# Fitting a minibinder to a Sel1 repeat protein from Succinivibrio

This site poses a mixed chemical problem. On the target, a Sel1 repeat-containing protein from Succinivibrio, aromatic and aliphatic side chains sit among carboxylates and amides. A binder has to cover the greasy parts without leaving polar groups buried and unpaired.

Target sequence, possibly a single domain: MIRTLSKVISLVLCTMSFMSAADDKNEHELPVEQCNQNSAEACEHIGMYYTNVVGDDSKALLFFQKGCELNAKESCTFSGNIFSYGVVVDKDMEKALNYYEKGCELKDGIACNLLGSFYENGENVDKDQKKAFYYYTRACNEGDWAQACETLKEISEK

Starting minibinder, 89 residues: SNEEGKLRHFATFVGYILNDYVNGKISLEEAIFKLEEMGGSKEEKEFGDIVIELLEENAEEIKKDPKAYKEFVKKLDEILEEIIKRLEQ

Modelled complex:
Amino acid sequence: MIRTLSKVISLVLCTMSFMSAADDKNEHELPVEQCNQNSAEACEHIGMYYTNVVGDDSKALLFFQKGCELNAKESCTFSGNIFSYGVVVDKDMEKALNYYEKGCELKDGIACNLLGSFYENGENVDKDQKKAFYYYTRACNEGDWAQACETLKEISEK
Amino acid sequence: SNEEGKLRHFATFVGYILNDYVNGKISLEEAIFKLEEMGGSKEEKEFGDIVIELLEENAEEIKKDPKAYKEFVKKLDEILEEIIKRLEQ
Repeated sequence: MIRTLSKVISLVLCTMSFMSAADDKNEHELPVEQCNQNSAEACEHIGMYYTNVVGDDSKALLFFQKGCELNAKESCTFSGNIFSYGVVVDKDMEKALNYYEKGCELKDGIACNLLGSFYENGENVDKDQKKAFYYYTRACNEGDWAQACETLKEISEK
Repeated sequence: SNEEGKLRHFATFVGYILNDYVNGKISLEEAIFKLEEMGGSKEEKEFGDIVIELLEENAEEIKKDPKAYKEFVKKLDEILEEIIKRLEQ
């Protein structure tokens, strides 16, 4: 049951359940025009709807990519995830890294932490301890990512 | 598969929720509520239920001890990968 993540989206679905014909007419009640007019929040909202409610990551990717272009940090991270996993598109770690880089620049802690891990372990990149330290530092300090703060302490104690 | 991708996206949301909890941005009750309302697939609900159980058992420790929190996340990652392996069978 996808009630928590889609509470905003579920609110739309709840209103549609009261009026069947209105539900069909406003099936998604998605802010598509606002996204077309470059609202990052609208684009991300639509991407979340497609991934969490519809289960269509191919469509979600289109809206997440635009959300990322408009500097929605989580949209960048979700775009990177889709290319990293290679489930609905061919796996493309170069694209994934580029999206994670932008997510990290926008201070998304999970994106910065993922980059730190990739360089620490040499996952689809050559190991680079200086880059790992750089990205973990950004995850901790700029991304407020508690896990990365502990990782930095562990690296310092070695 | 679409189910693997959905489960990995679900785990990303779990990560955001847990980070908010340990940073004091949301209460334990709020974290559990968000985890309970997430997930539509069998595997998403399975993982979410495991996260809730372990979170309830470890809530105070992971909030107070960053090493405990990091080990908690590592355990969840291992469980997630075991569930994903079953999807690939």

The structures and binding effects described here may be reasonable, but all are computed and none is measured.

At the start, binder helix 1 lays H9, T12, F13 and Y16 around target F78, while helix 4 meets the target from A146 to E154. Each variant is built on and compared with the reference, meaning the best design so far. Replacements are always in the binder, and target residues are labelled as such.

## E37Y + G39Y

This pair of loop replacements is predicted to weaken binding. Position 37 trades a glancing contact with target K7 for packing against target L11, and Y39 only brushes target N52, where glycine has no steady partner. The binder also shifts, perhaps to make room for the rings. Neither replacement is kept.

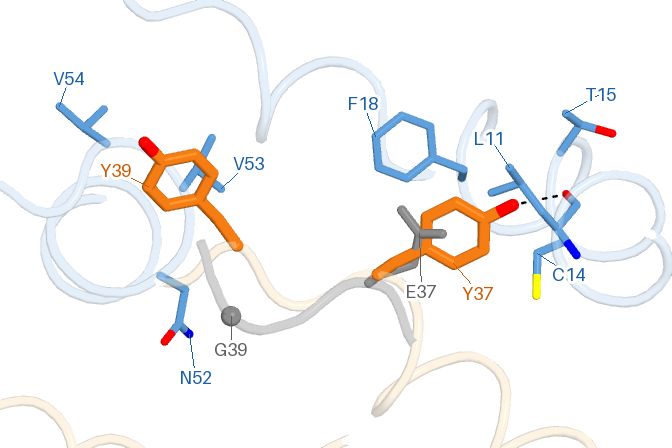
E37Y + G39Y near target L11 and N52, with the old binder overlaid on the new pose, old side chains in gray, new ones in orange and target residues in blue. Dashes in these pictures mark polar contacts in a single prediction; a bond that most other predictions lack is treated as absent in the text.

## G15D + M38Q

Together, G15D and M38Q are expected to enhance affinity. On helix 1, G15 hardly reaches target W145, whereas D15 rests against target I110 and W145. Loop position 38 has no steady contact before or after. Filling the space beside the tryptophan may help, but the pose moves and neither replacement is tested alone. This variant becomes the reference.

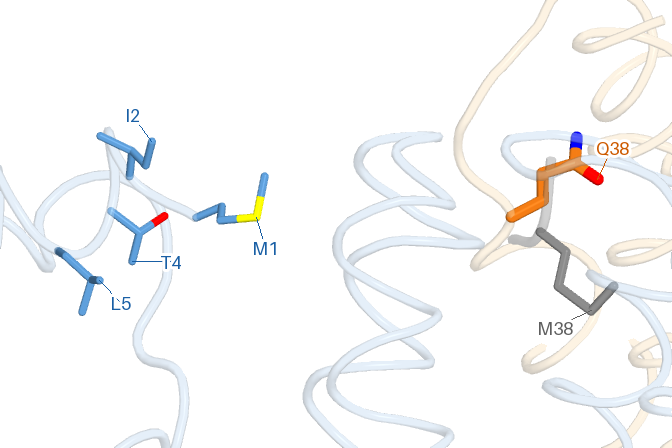
M38Q, shown with target M1, I2, T4 and L5.

## H9L + N23T

With these helix 1 replacements, predicted affinity increases. H9 lies against target F78 and I82, while L9 meets target N81, I82, Y85 and V87, a largely nonpolar patch that plausibly suits leucine. T23 stays against target D144 but lacks the asparagine's hydrogen bond to that backbone.

Elsewhere, binder N2 gains a hydrogen bond to the backbone of target V88, and binder K6 gains a salt bridge with target D57 while losing its packing against target G55. The benefit cannot be divided between the replacements, and both are carried forward.

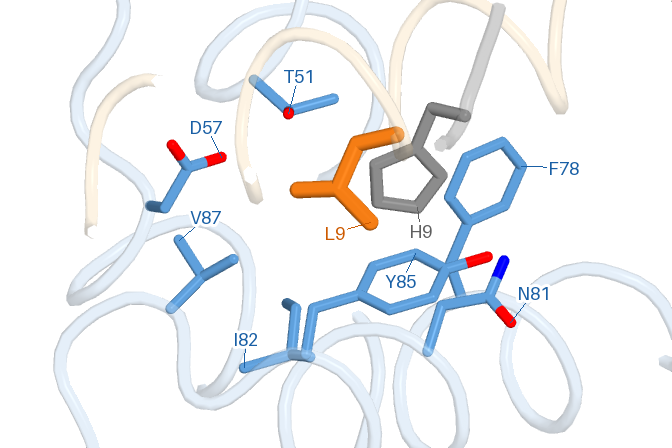
H9L among target F78, N81, I82, Y85 and V87.

## E88N

E88N is predicted to be harmless. Neither side chain at this position near the end of helix 4 steadily touches the target, so removing the charge presumably matters little. The reference keeps E88.

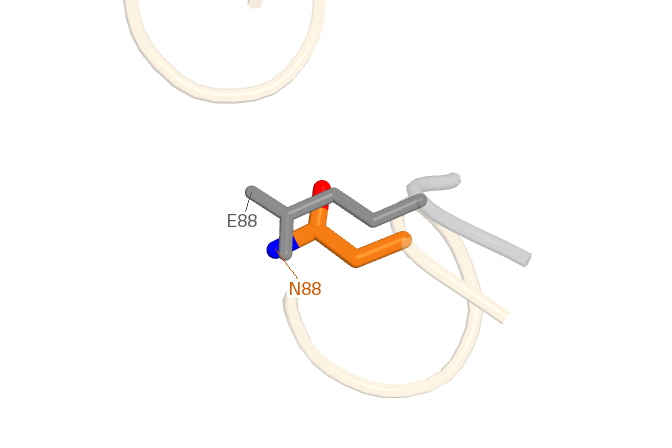
E88N, with no target residue near enough to draw.

## K6Y + T12Y

Placing tyrosines at these helix 1 positions is expected to reduce affinity. Y6 keeps the hydrogen bond to the backbone of target G55 but cannot form lysine's salt bridge with target D57. Y12 exchanges threonine's hydrogen bond to target N81 for one to target Y85, and extends to target I110 and L114.

Meanwhile, binder N2 loses its bond to target V88, and binder L9 leaves target Y85. The bulky rings may gain their contacts at their neighbors' expense. The reference stands.

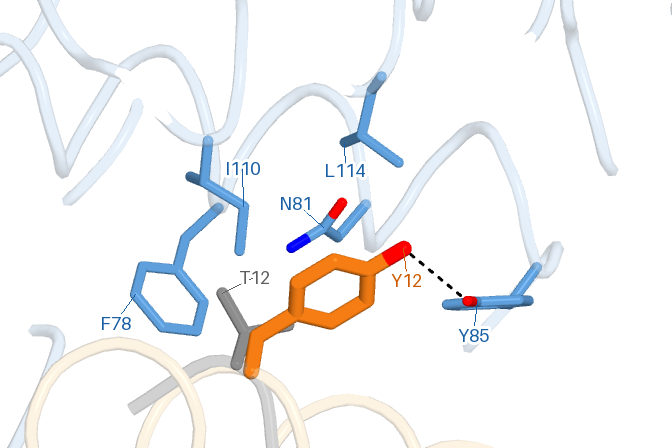
T12Y beside target F78, N81, Y85, I110 and L114.

## E44Q

Predicted affinity is essentially unchanged by E44Q. On helix 3, the glutamate has no steady partner and the glutamine merely grazes target N52, apparently too little to matter. It is not adopted.

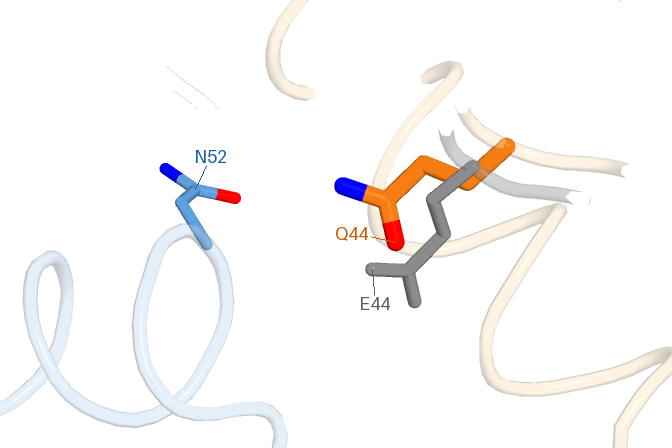
E44Q next to target N52.

## R8N + F13D

This helix 1 variant is predicted to bind far more weakly. N8 still lies against target Y85, as arginine does. F13 only skims target N52 and F78 in the reference, and D13 skims just the latter.

These small local differences hardly explain so large a drop. A carboxylate beside a phenyl ring may be costly to desolvate, and other contacts suffer: binder N2 switches from the backbone of target V88 to that of G55, binder K6 loses its salt bridge, and binder L9 loses target Y85. Either replacement could be responsible, and both are dropped.

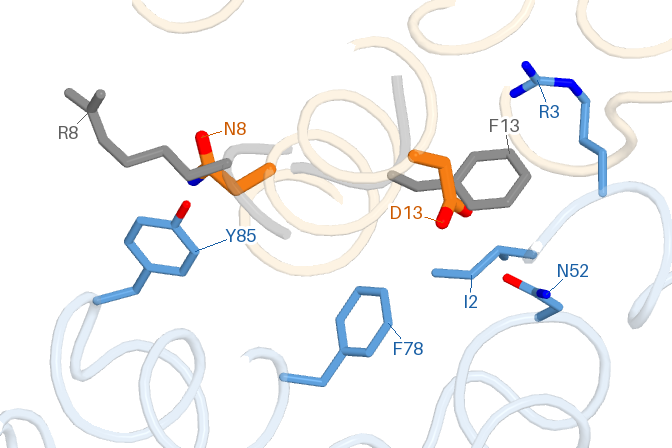
R8N + F13D with target N52, F78 and Y85.

## E61I

E61I leaves predicted binding about where it is. This helix 3 position makes no lasting target contact as either glutamate or isoleucine, and the reference is unchanged.

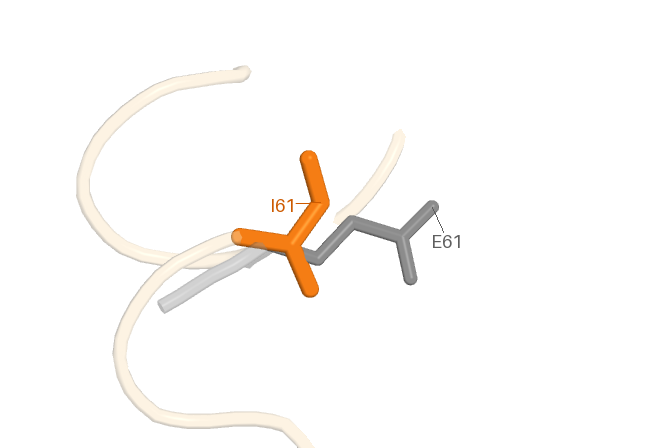
E61I, with no target residue within drawing range.

## D49E + K70S

The combination of D49E and K70S is predicted to be harmless. Position 49, on helix 3, stays out of contact. On helix 4, K70 forms a salt bridge with target E154 and a hydrogen bond to target T151, while serine retains only the packing against target E150. Binder Y69 also loses target Q147.

Exposed polar pairs compete with water, which may explain why their loss costs so little. The variant is not carried forward.

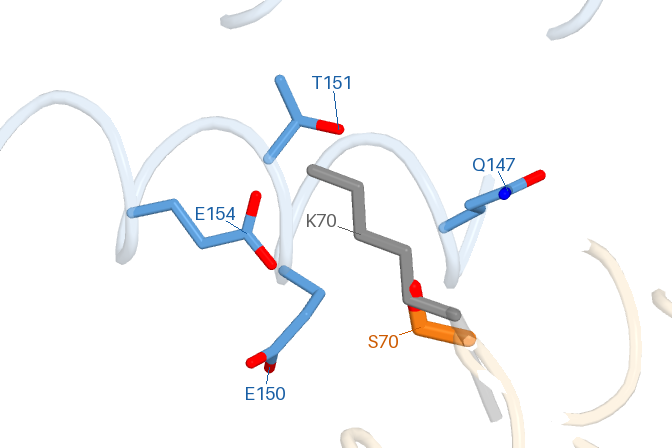
K70S facing target Q147, E150, T151 and E154.

## G40A

G40A is predicted to strengthen binding. The loop glycine makes only a faint contact with target N52, but alanine forms a backbone-to-backbone hydrogen bond with it. A methyl group cannot make that bond itself, so it probably helps by favoring a suitable loop conformation. As the sole replacement, A40 earns the credit, and it joins the reference.

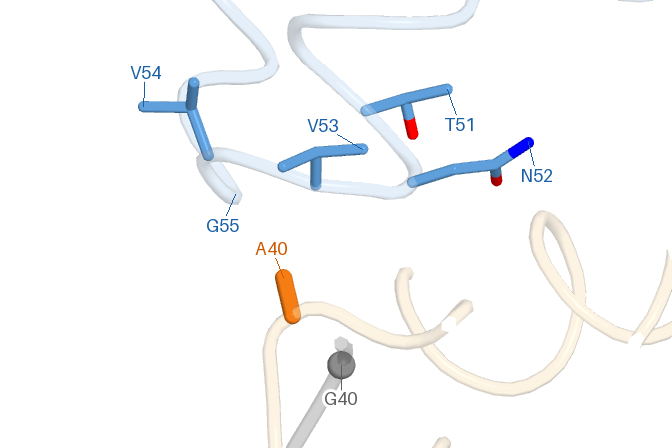
G40A alongside target T51 through G55.

## K6M

Little change in affinity is expected from K6M. On helix 1, methionine gives up the salt bridge with target D57 and the hydrogen bond to the backbone of target G55, and simply leans on that glycine. Either the polar contacts are worth little or the packing offsets their loss. K6 stays.

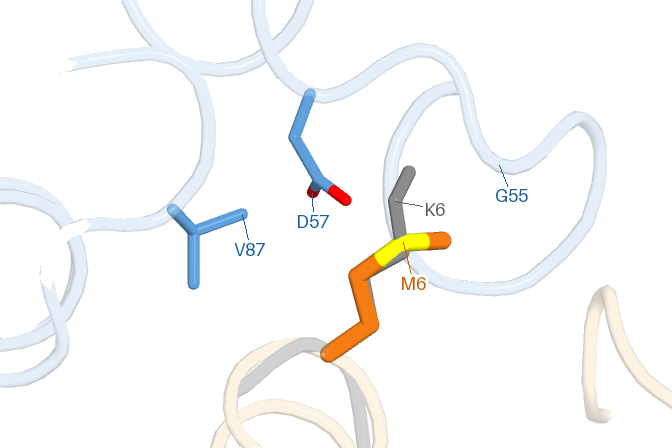
K6M near target G55, D57 and V87.

## L9F + S41T

Predicted affinity decreases with L9F + S41T. On helix 1, F9 keeps target N81 and I82 but leaves target Y85 and V87 for T51, F64 and F78. Binder K6 moves its hydrogen bond from the backbone of target G55 to that of T51, and binder F13 loses target N52.

Loop position 41 has no steady contact either way, so an oversized ring at 9 is the likelier cause, although an effect on the loop is not excluded. Neither replacement is retained.

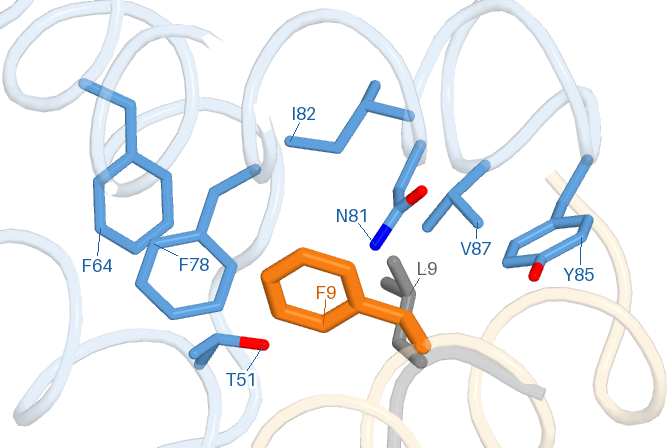
L9F among target T51, F64, F78, I82, Y85 and V87.

## T12L + P66K

This variant is predicted to bind about as tightly as the reference. On helix 1, L12 gives up the hydrogen bond to target N81 and nestles against target T77, F78, N81 and I110. On helix 4, position 66 goes from brushing target E150 to resting on target A146.

The added packing may balance the lost bond. Binder L9 again leaves target Y85, so that loss need not be harmful. The reference remains as it is.

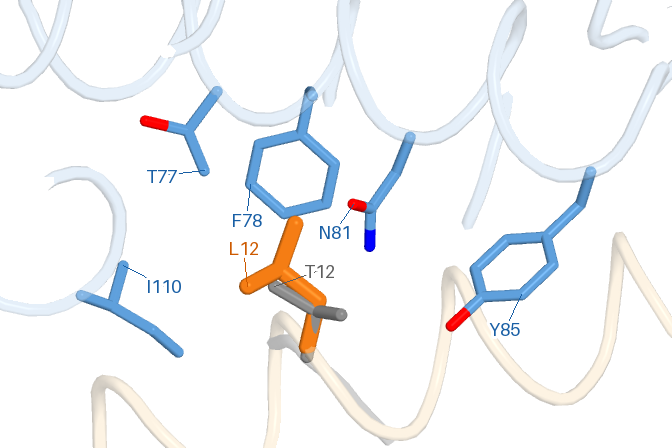
T12L with target T77, F78, N81 and I110.

## N19Y + E44R

N19Y + E44R is predicted to be very harmful. On helix 1, N19 hydrogen bonds to the backbone of target D144 and A146, whereas tyrosine only lies against target D144 and W145. On helix 3, R44 turns a marginal contact with target T51 into hydrogen bonds with target T51 and N52.

The binder shifts, its D15 and Y16 both losing target W145 and its T23 losing target D144. The compact amide at 19 may hold this end of the helix in register, though the arginine could also pull the binder out of place. Both replacements are discarded.

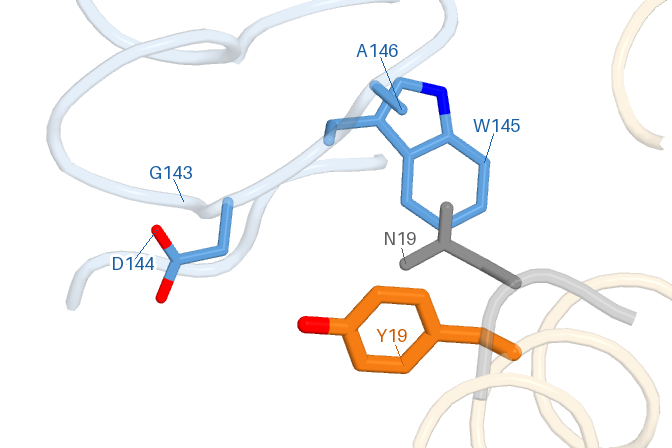
N19Y beside target G143, D144, W145 and A146.

## N2Y + Q38L

These replacements are expected to reduce affinity. At the start of helix 1, Y2 lies on target V87 and V88 and hydrogen bonds to target D57 and the G55 backbone, giving up asparagine's bond to the target V88 backbone. In the loop, L38 presses on target N52, which glutamine only grazes.

The pose shifts and binder L9 loses target Y85 and V87, so the new contacts may come with a poorer seating of the helix. The variant is set aside.

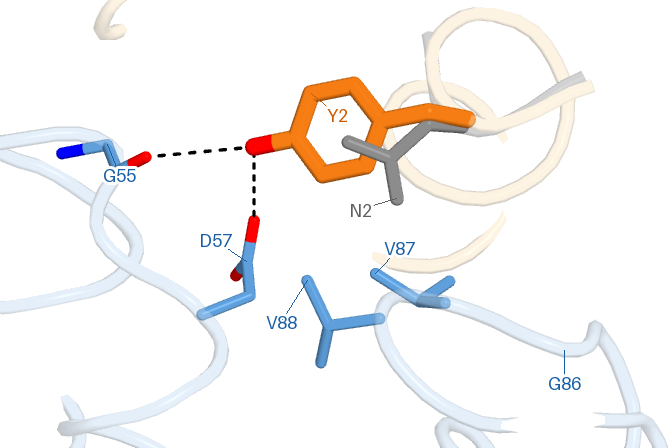
N2Y near target G55, D57, V87 and V88.

## D15Y

D15Y makes no appreciable difference to predicted affinity. Both side chains reach from helix 1 to target W145, suggesting that this contact needs no negative charge and gains nothing from a ring. D15 is kept.

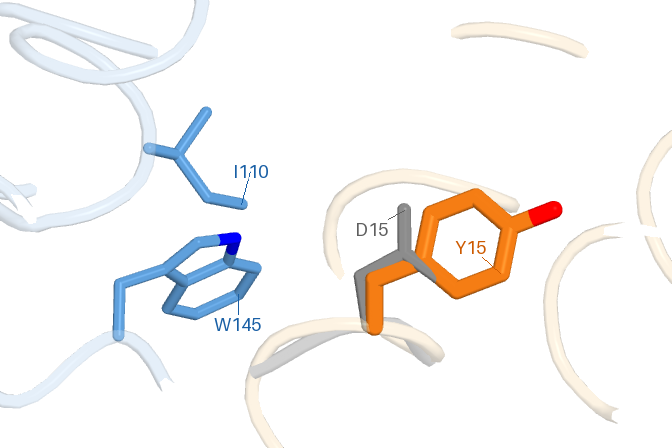
D15Y with target I110 and W145.

## The final design: H9L + G15D + N23T + M38Q + G40A

The best design overall is the reference established by G40A: SNEEGKLRLFATFVDYILNDYVTGKISLEEAIFKLEEQGASKEEKEFGDIVIELLEENAEEIKKDPKAYKEFVKKLDEILEEIIKRLEQ

It is predicted to bind far more tightly than the starting design, and its interface is modelled with confidence.

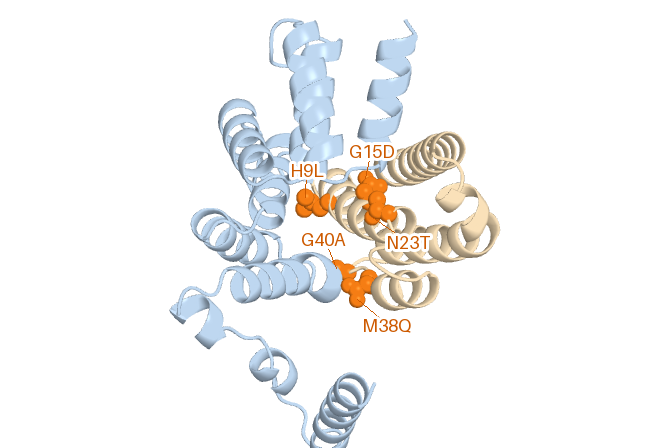
The final complex, with the target in pale blue, the binder in pale orange and side chains that differ from the start as orange spheres.

## What this target wants from a binder

The predictions favor an interface carried by helix 1. That means a medium-sized aliphatic residue at 9 against target I82, Y85 and V87, and threonine or leucine at 12 over target F78. Aspartate and tyrosine serve about equally at 15, beside target W145. Binder Y16 spans target F78, I110 and W145 and bonds to target D108, although no variant tests it.

Hydrogen bonds to the target's backbone also appear favored: asparagine at 2 for target V88, asparagine at 19 for target D144 and A146, and alanine at 40 for target N52. Only the last is isolated by a single replacement. The salt bridges from binder K6 and K70 look dispensable, and changes at the noncontacting positions 61 and 88 offer nothing.

The predictions disfavor variants with aromatic rings at 2, 9, 12 or 19, tyrosines at 37 and 39, or aspartate at 13, though each warning rests on a paired replacement. Several of those variants add contacts while disturbing existing ones, so side chains that preserve the seating of helix 1 look like the safer choice.